The target is RhaR, the transcriptional activator of the L-rhamnose operon in Gammaproteobacteria, and the sequence used here may be just one domain of it. The site is mostly loop, with a short helical stretch near the N-terminus.

Target sequence: MAGLILRKEEFFPSATQAVAVADRYPQNVFAEHTHEFCELVLVWRGNGLHVLNDRPWRITRGDLFYIRAEDKHSYASVNDLVLQNIIYCPERLQLNFDWAGRSLASSARRGSPTGAWAAPYGAGTPGD

The binder is a nanobody, which starts as: EVQLVESGGGLVQAGGSLRLSCVASGIISSHALLAWYRQPPGNERDWVATIYYGESHYADSVKGRFTVSRDNAKNTLYLQMNSLEPEDTATYYCWDYFRNIWGQGTLVTVSS

Here is the predicted structure of the unmutated complex.
């Protein structure tokens, strides 16, 4: 992928920290990109068009979704969009990876603007 | 407190060229994510170009015509705009992603 890649060096206070806050107040229009970390995103206020892996979704207050590092996404048509972002590096987490990967993180619905949680890790992209 | 100041805007005929500058009042990290945006009259602010870790990225509408660059020693971000079209008429802003700060903007008007 020849696009913009947000690098973890600038987003985490140190190389050993596995979780950080990267709130956007506001989230501006932002071009398609990928990351070296994952995001758990809550729309705190406003709305905007979120395009995740070429699938557009109008996100609004109360929506909660999950973005893997290699997912590509963008924000467009934003109206006072405020995001609360928890970013994390799975490889830096001190958890039982098999259990946590199956139980906890698999509850997050990737790309969904609602609070619904769906596919387990590694199940691929479960449709809507 | 870092401030961003754009300059270089003006009136230019279609097909012409213009170079915008954005000077920071303080040190900007060499790893900063810096971008140009533009706001056409009566419209929302749109993304134009980004430079990050020496890699440049462009909106489809400006690819091949615009070039973003930076001079770290001068704390300056540039936008070279070639083959300008009336649709490029807008106020151009520079943006520092991590500080979440904007410049005041510089107006570019492209006449036919």
């Amino acid at each position: 992928m020849a696009g913009l890649i947000l690098r973890k060096e600038e987003f985490f206070p140190s190389a050993t920290q596995a979780v950080a806050v990267a709130d956007r107040y506001p989230q501006n229009v932002f071009a398609e990109h990928t990351h070296e970390f994952c995001e758990l995103v809550l729309v705190w206020r406003g709305n905007g068009l979120h395009v995740l892996n070429d699938r557009p979704w109008r996100i609004t207050r109360g929506d909660l979704f999950y973005i893997r590092a290699e997912d590509k996404h963008s924000y467009a048509s934003v109206n006072d969009l405020v995001l609360q972002n928890i970013i994390y590096c799975p490889e830096r987490l001190q958890l039982n990876f098999d259990w946590a990967g199956r139980s906890l993180a698999s509850s997050a619905r990737r790309g969904s603007p609602t609070g619904a949680w769906a596919a387990p890790y590694g199940a691929g992209t479960p449709g809507d | 407190e870092v401030q961003l100041v754009e300059s270089g805007g003006g009136l230019v005929q279609a097909g012409g060229s213009l170079r915008l500058s954005c000077v920071a009042s303080g040190i900007i990290s060499s790893h900063a994510l810096l971008a140009w945006y533009r706001q056409p009259p009566g419209n929302e602010r749109d993304w134009v170009a980004t430079i990050y870790y020496g890699e440049s990225h462009y909106a489809d509408s400006v690819k091949g015509r615009f070039t973003v660059s930076r001079d770290n020693a001068k704390n300056t971000l540039y936008l070279q705009m070639n083959s300008l079209e009336p649709e490029d008429t807008a106020t151009y802003y520079c943006w520092d992603y991590f500080r979440n700060i904007w410049g005041q903007g510089t107006l570019v008007t492209v006449s036919s």

Numbering runs sequentially along each chain and follows no antibody scheme. All structures and effects on binding are computational judgments, and none has been measured.

At the outset, the binder's CDR2 lies along target Leu4 to Glu10, and its CDR3 meets target Glu10, Phe11, Arg24 and Phe30. Binder His31 in CDR1 hydrogen-bonds to target Glu10, while framework Tyr37, Trp47 and Trp102 reach target Val29, Ala31 and Asn28, respectively. Changes are always in the binder, and each mutant is compared with the parent sequence, meaning the best design so far.

Tyr97Glu is predicted to impair binding severely. In the parent, this CDR3 tyrosine rests against target Phe11, Arg24 and Phe30, and its backbone hydrogen-bonds to Arg24. The mutant has no reliable placement on the target, perhaps because a carboxylate is a poor substitute for a ring beside phenylalanines.

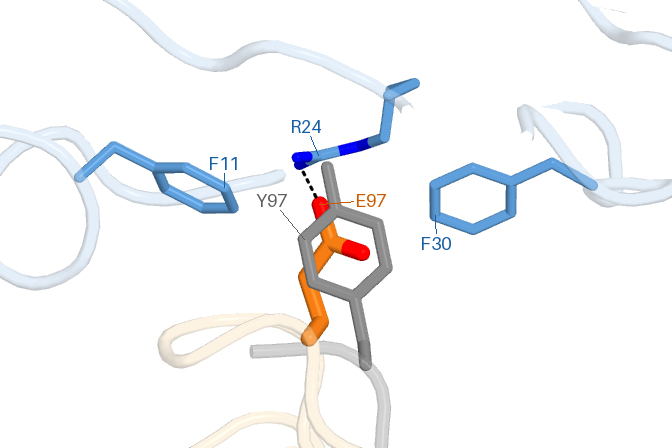
Tyr97Glu beside target Phe11, Arg24 and Phe30, with the old side chain gray, the new one orange and target residues blue. Here and below, any dashes link polar atoms that lie close in one sampled model; the discussion ignores those that don't recur across predictions.

The Leu34Arg mutant performs far worse than the parent sequence in the prediction. Binder Leu34, in CDR1, has no lasting contact with the target, yet the complex becomes uncertain. The contacts do not explain this.

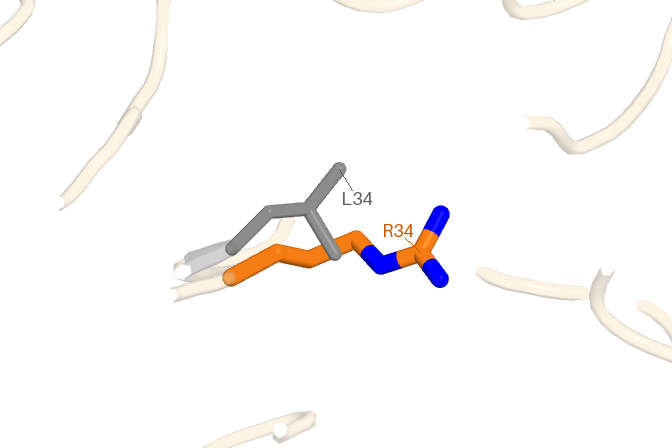
Leu34Arg, with no target residue near enough to draw.

Ser29Tyr/Leu33Phe/Asn100Arg may make the binder much weaker. These positions only graze the target: binder Ser29 at Glu10, Leu33 at Leu4, Leu6 and Phe30, and Asn100 along the loop from Arg24 to Asn28. Every replacement is larger, so crowding could be why no convincing complex emerges, but no single change can be blamed.

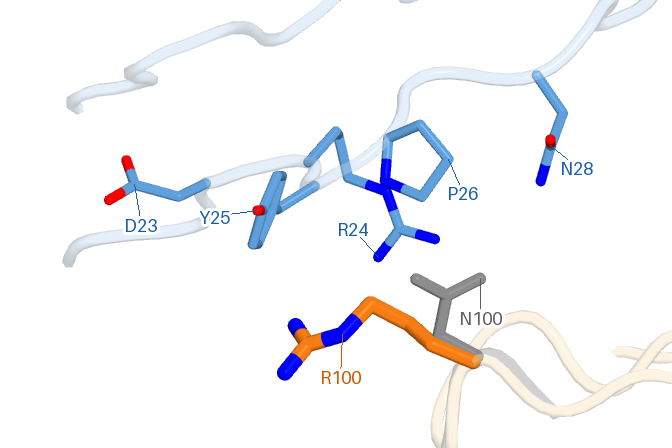
Asn100Arg overlaid on the parent's pose, near target Arg24, Tyr25, Pro26 and Asn28.

It would seem that Tyr52Lys/Tyr53Arg/Phe98His leaves predicted affinity far lower. Binder Tyr52 normally covers target Leu4, Leu6 and Arg7 and hydrogen-bonds to the Arg7 backbone. Binder Tyr53 lies against target Arg7 and Glu10 and hydrogen-bonds to Glu9 and Glu10, while binder Phe98 contacts target Glu10 and Phe11. Losing so much nonpolar ring surface at once may be what unsettles the binding mode.

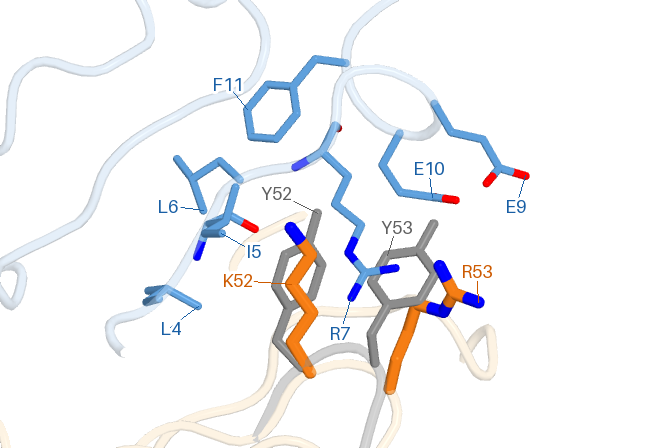
Tyr52Lys/Tyr53Arg overlaid on the parent's pose, beside target Leu4, Leu6, Arg7, Glu9 and Glu10.

The Glu55Lys/His57Tyr mutant's modelled grip is tighter than before. Binder position 55 gives up its salt bridge to target Arg7. At binder position 57, histidine contacts target Leu4, and the larger tyrosine covers Gly3 as well. Binder Asn100 also gains a hydrogen bond to the backbone of target Pro26. The extra packing may outweigh the lost charge pair, though this mutant cannot separate them. It becomes the parent sequence.

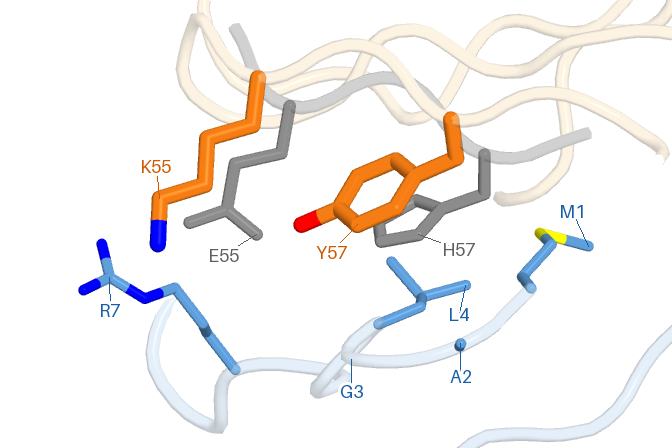
Glu55Lys/His57Tyr near target Gly3, Leu4 and Arg7.

With Tyr52Ser/Tyr53Phe/Tyr97Thr, computed affinity appears far below the parent's. Serine and threonine are too short to cover what binder Tyr52 and Tyr97 cover, including target Leu4, Leu6, Phe11 and Phe30. Phenylalanine at least keeps a ring at binder position 53, where tyrosine leans on target Arg7. The mutant cannot be placed with any certainty.

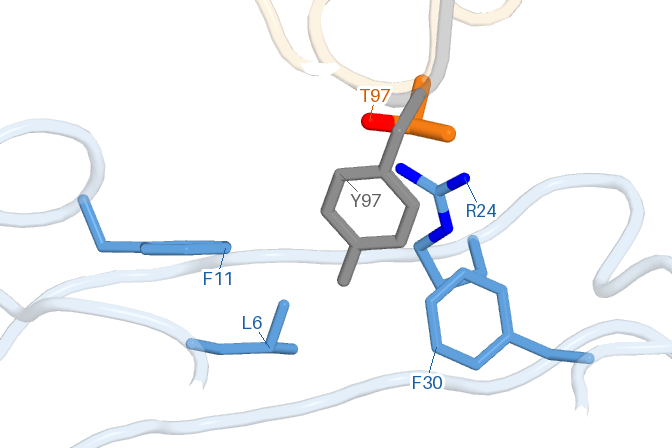
Tyr97Thr overlaid on the parent's pose, with target Leu6, Phe11, Arg24 and Phe30.

Tyr97Ile is a probable large impairment, by prediction. Isoleucine is hydrophobic, yet it yields no dependable complex. Greasiness alone therefore seems insufficient here, and a short, branched side chain may fail to span target Phe11, Arg24 and Phe30 as the flat ring does.

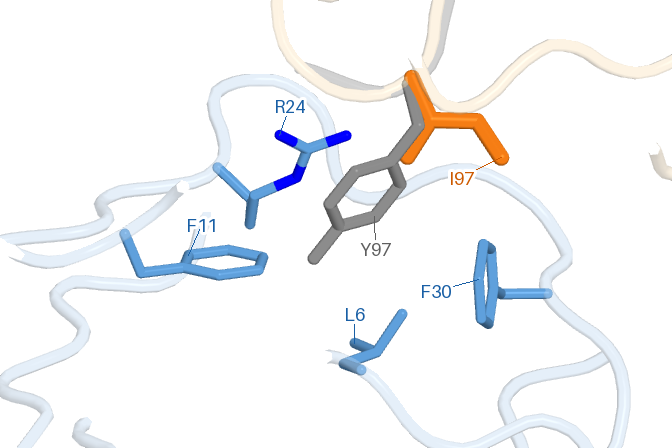
Tyr97Ile overlaid on the parent's pose, with target Leu6, Phe11, Arg24 and Phe30.

Tyr52Arg/Tyr97Phe fares far worse than the parent sequence in the model. Binder position 97 loses only a hydroxyl, whereas position 52 brings a positive charge to target Leu4, Leu6 and Arg7. The arginine is the likelier reason the binding mode becomes unclear, but neither change is tested alone.

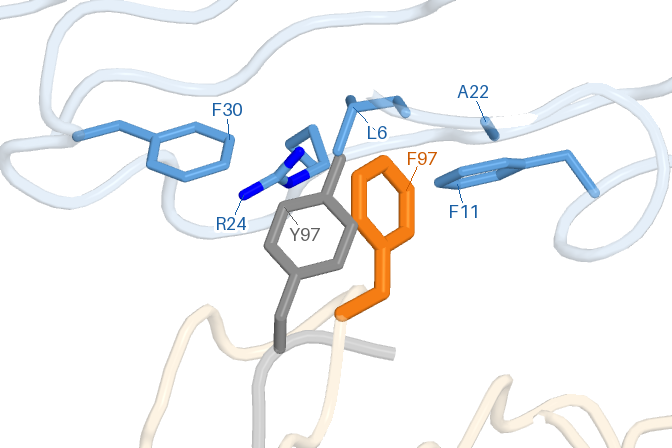
Tyr97Phe among target Leu6, Phe11, Arg24 and Phe30.

Tyr53Met/Tyr97Phe/Phe98Gly may render the binder far less potent, the model suggests. Methionine replaces the ring against target Arg7, and glycine removes the side chain lying on target Glu10 and Phe11 while making CDR3 more flexible. No trustworthy arrangement results, and the part played by Tyr97Phe again stays unknown.

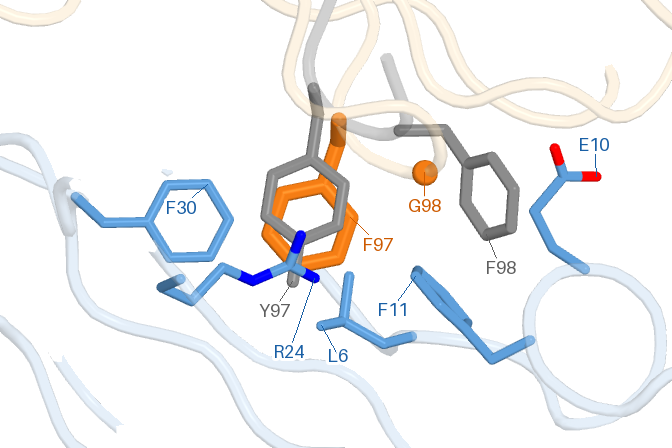
Tyr97Phe/Phe98Gly with target Glu10, Phe11, Arg24 and Phe30.

Phe98Tyr/Asn100Gln seems to lower predicted affinity greatly. Binder Phe98 sits on target Glu10 and Phe11, and binder Asn100 now touches target Arg24 and hydrogen-bonds to Asn28 and the Pro26 backbone. An added hydroxyl might not fit, or a longer amide might miss its partners. Conservative as both changes look, the mutant finds no clear position on the target.

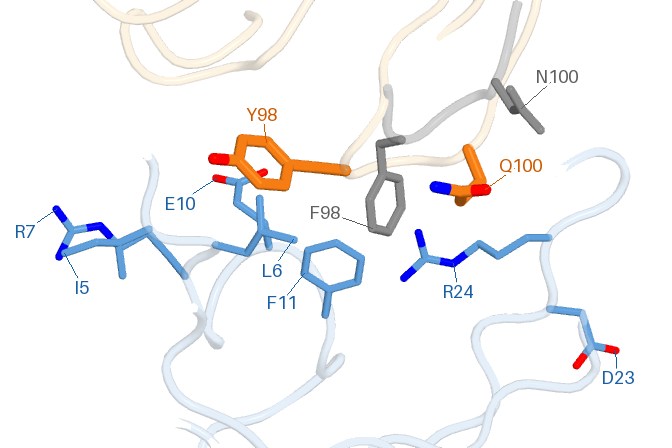
Phe98Tyr/Asn100Gln near target Leu6, Glu10, Phe11 and Arg24.

The His31Arg/Leu34Arg/Phe98Leu mutant's computed hold is looser than the parent's. Binder Arg31 only brushes target Glu10, where histidine packs, and binder Leu98 keeps target Phe11 but loses Glu10. Binder Arg34, like the leucine, stays off the target. New contacts from binder Tyr52 to target Glu10 and from binder Tyr97 to target Leu6 apparently do not compensate.

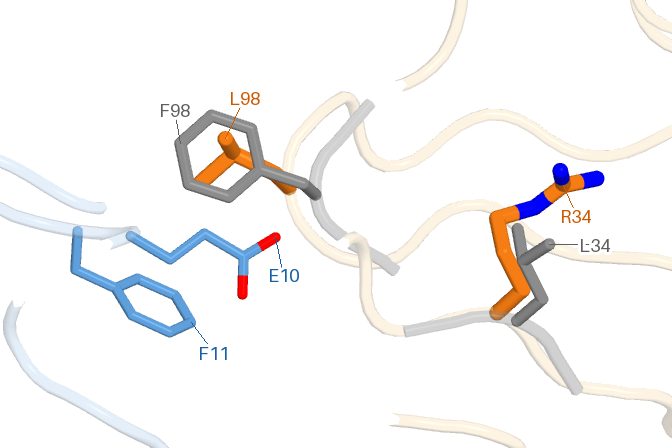
Leu34Arg/Phe98Leu with target Glu10 and Phe11.

For Tyr52Asp/Tyr53Glu/Phe98Gly, expected affinity is far lower than the parent's. The acids might pair with target Arg7, but they also approach target Glu9 and Glu10. Binder rings covering target Leu4, Leu6 and Phe11 disappear too, and the model settles on no complex.

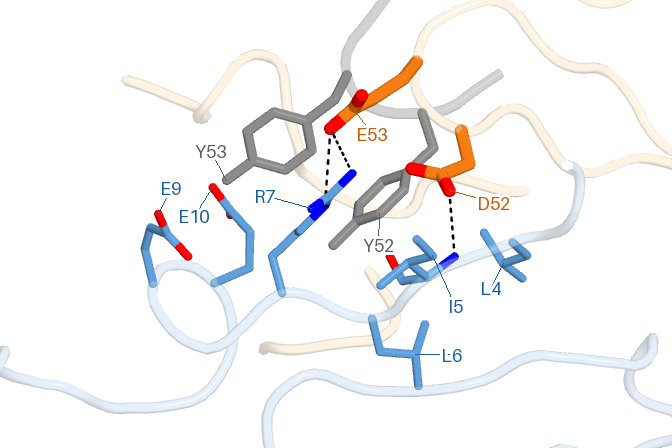
Tyr52Asp/Tyr53Glu beside target Leu4, Leu6, Arg7, Glu9 and Glu10.

Lys55Glu is a probable improvement in predicted binding. Neither side chain holds a steady contact, so the original salt bridge does not return. An acid may simply suit the neighborhood of target Arg7 better than a base. This becomes the parent sequence, and since it differs from the start only by His57Tyr, that change can now be credited with a predicted gain.

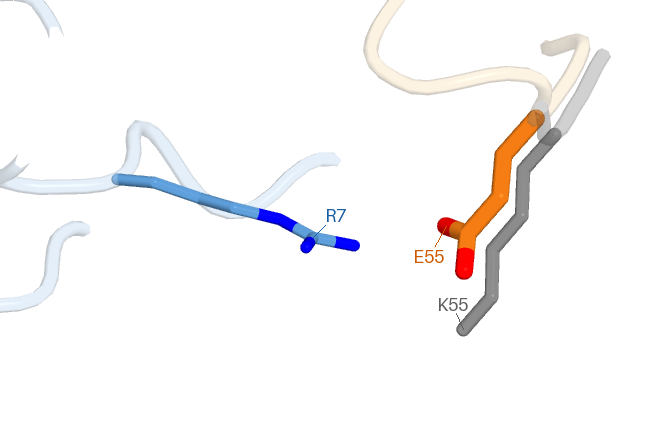
Lys55Glu near target Arg7.

Tyr97Glu, made on this parent, performs far worse in the calculation. Without the binder's ring against target Phe11, Arg24 and Phe30, the placement is once more unreliable, so Tyr57 does not rescue it.

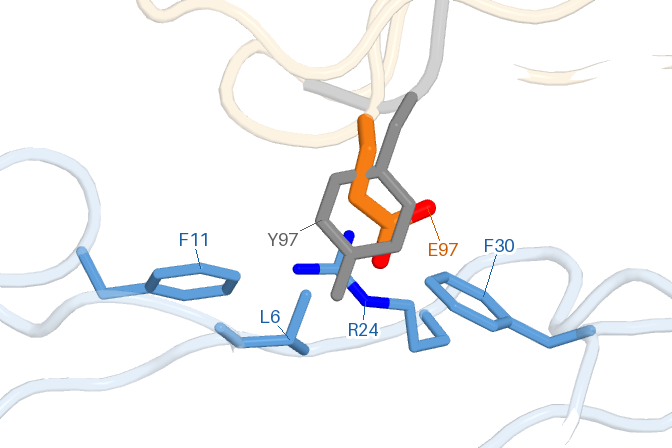
Tyr97Glu with target Leu6, Phe11, Arg24 and Phe30.

Thr50Met/Tyr53Arg/Asn100Gln may make the binder more potent, according to the prediction. Binder Thr50 has no steady contact in the parent, whereas methionine reaches target Phe30 and Ala31. Binder Arg53 replaces tyrosine's hydrogen bond to target Glu9 with salt bridges to Glu9 and Glu10, and still lies against target Arg7 despite the like charge. Binder Gln100 loses asparagine's hydrogen bonds to the backbone of target Tyr25 and Pro26.

Elsewhere, binder Tyr52 gains packing on target Glu10 and binder Tyr97 a hydrogen bond to target Arg24, while binder Leu33 and Tyr37 let go of target Phe30 and Asn28, respectively. The salt bridges and methionine packing are plausible sources of the gain, though neither is isolated. All three changes enter the parent sequence. Tyr53Arg and Asn100Gln both appeared in poorer mutants, which shows why a failed combination does not condemn each member.

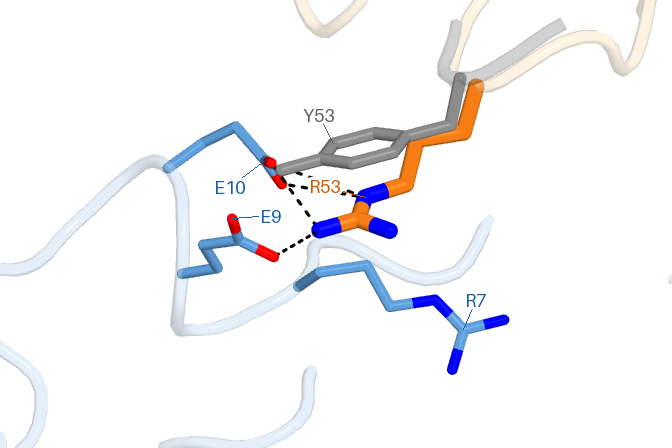
Tyr53Arg with target Arg7, Glu9 and Glu10.

Leu33Glu appears to leave modelled affinity far lower. Binder Leu33 only skims target Leu4, Leu6 and Phe30, but a carboxylate in those nonpolar surroundings would probably lose water without finding a partner. No credible complex is obtained.

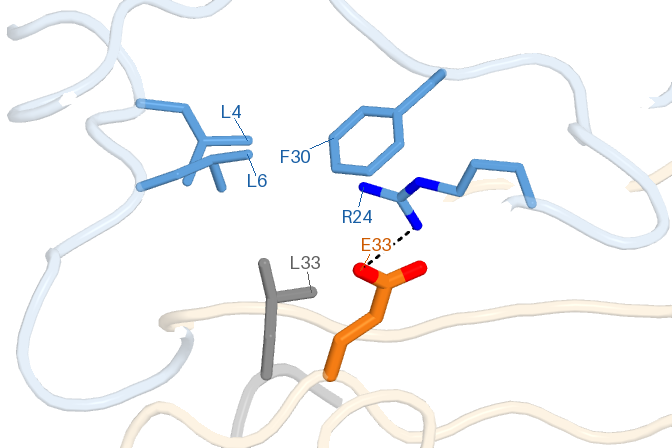
Leu33Glu with target Leu4, Leu6, Arg24 and Phe30.

The His31Arg/Tyr97Glu/Phe98Leu mutant's predicted grip is looser than before. Salt bridges replace hydrogen bonds, from binder Arg31 to target Glu10 and from binder Glu97 to target Arg24. Binder Glu97 still touches target Phe11 and Phe30, and binder Leu98 keeps target Glu10 and Phe11. However, binder Met50 loses target Ala31 and binder Trp95 loses target Phe30. The new charge pairs seem not to repay the lost rings and packing.

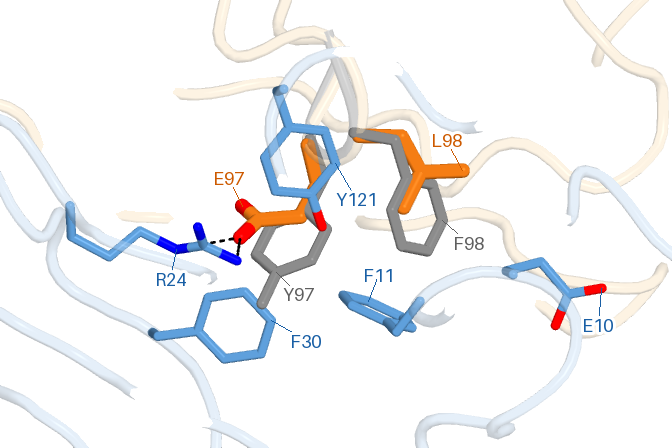
Tyr97Glu/Phe98Leu with the parent overlaid on the mutant's pose, near target Glu10, Phe11, Arg24 and Phe30.

With Tyr97Glu/Phe98Leu, computed affinity is seemingly lower than the parent's. Binder Glu97 pairs with target Arg24 and touches Phe30 but leaves Phe11, while binder Leu98 retains phenylalanine's partners. The same Met50 and Trp95 contacts vanish from the binder, although Met50 picks up target Leu4. The CDR3 changes thus suffice for a setback without His31Arg.

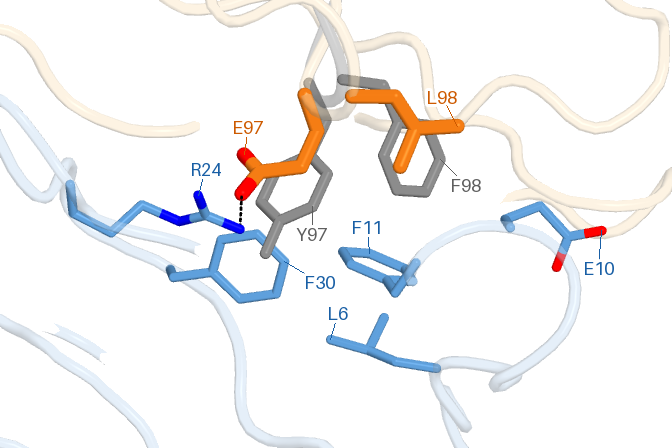
Tyr97Glu/Phe98Leu among target Leu6, Glu10, Phe11, Arg24 and Phe30.

Leu34Arg/Phe98Leu is a probable impairment in the model. Binder position 34 remains off the target, and binder Leu98 meets target Glu10 and Phe11 as phenylalanine does, so the contacts offer no explanation. Leucine may fill the space less well, or arginine may disturb the nanobody itself.

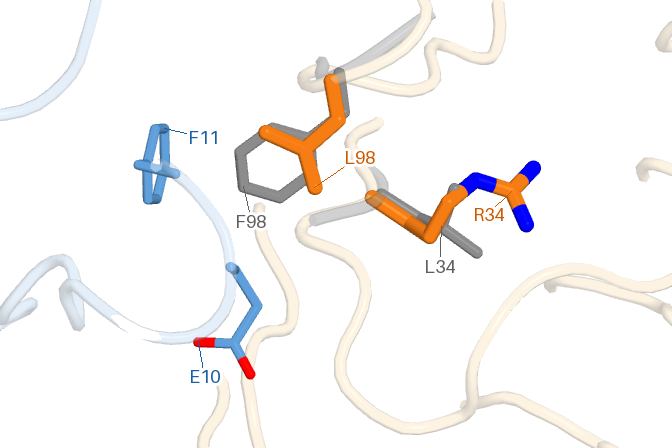
Leu34Arg/Phe98Leu near target Glu10 and Phe11.

The best design overall carries Thr50Met/Tyr53Arg/His57Tyr/Asn100Gln. It is predicted to bind far better than the start, through a confidently modelled interface.

Final sequence: EVQLVESGGGLVQAGGSLRLSCVASGIISSHALLAWYRQPPGNERDWVAMIYRGESYYADSVKGRFTVSRDNAKNTLYLQMNSLEPEDTATYYCWDYFRQIWGQGTLVTVSS

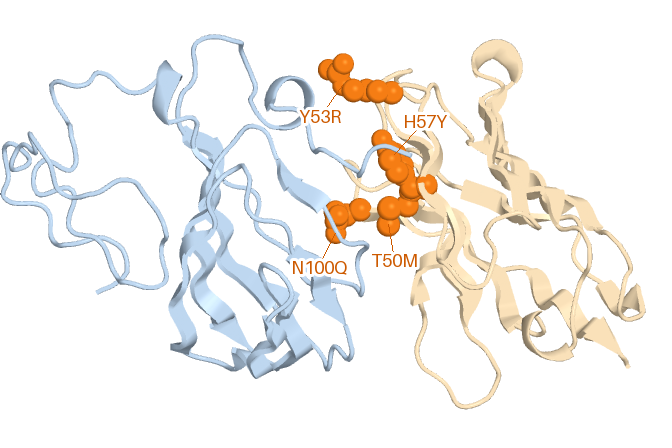
The final complex, with the target pale blue, the binder pale orange and side chains that differ from the start as orange spheres.

For this target, the predictions favor aromatic coverage of its nonpolar patches. That means binder Tyr52 over target Leu4, Leu6 and Arg7, binder Tyr57 over target Gly3 and Leu4, and binder Trp95, Tyr97 and Phe98 around target Phe11 and Phe30. The evidence is most direct for Tyr57 and Tyr97, since Tyr52 and Phe98 change only in combinations and Trp95 is never varied. The predictions also favor, as part of one combination, a long nonpolar side chain at binder position 50 reaching target Phe30 and Ala31, and arginine at binder position 53 facing target Glu9 and Glu10. Binder His31 supplies a hydrogen bond to target Glu10, framework Tyr37 and Trp47 hold the target's Val29 backbone and Ala31, and glutamate is preferred to lysine at binder position 55.

The predictions argue against trading the rings at binder positions 52, 97 and 98 for smaller or charged side chains, even when a salt bridge results. They also disfavor an acid at binder position 33 and arginine at 34, although these positions have little or no direct contact with the target.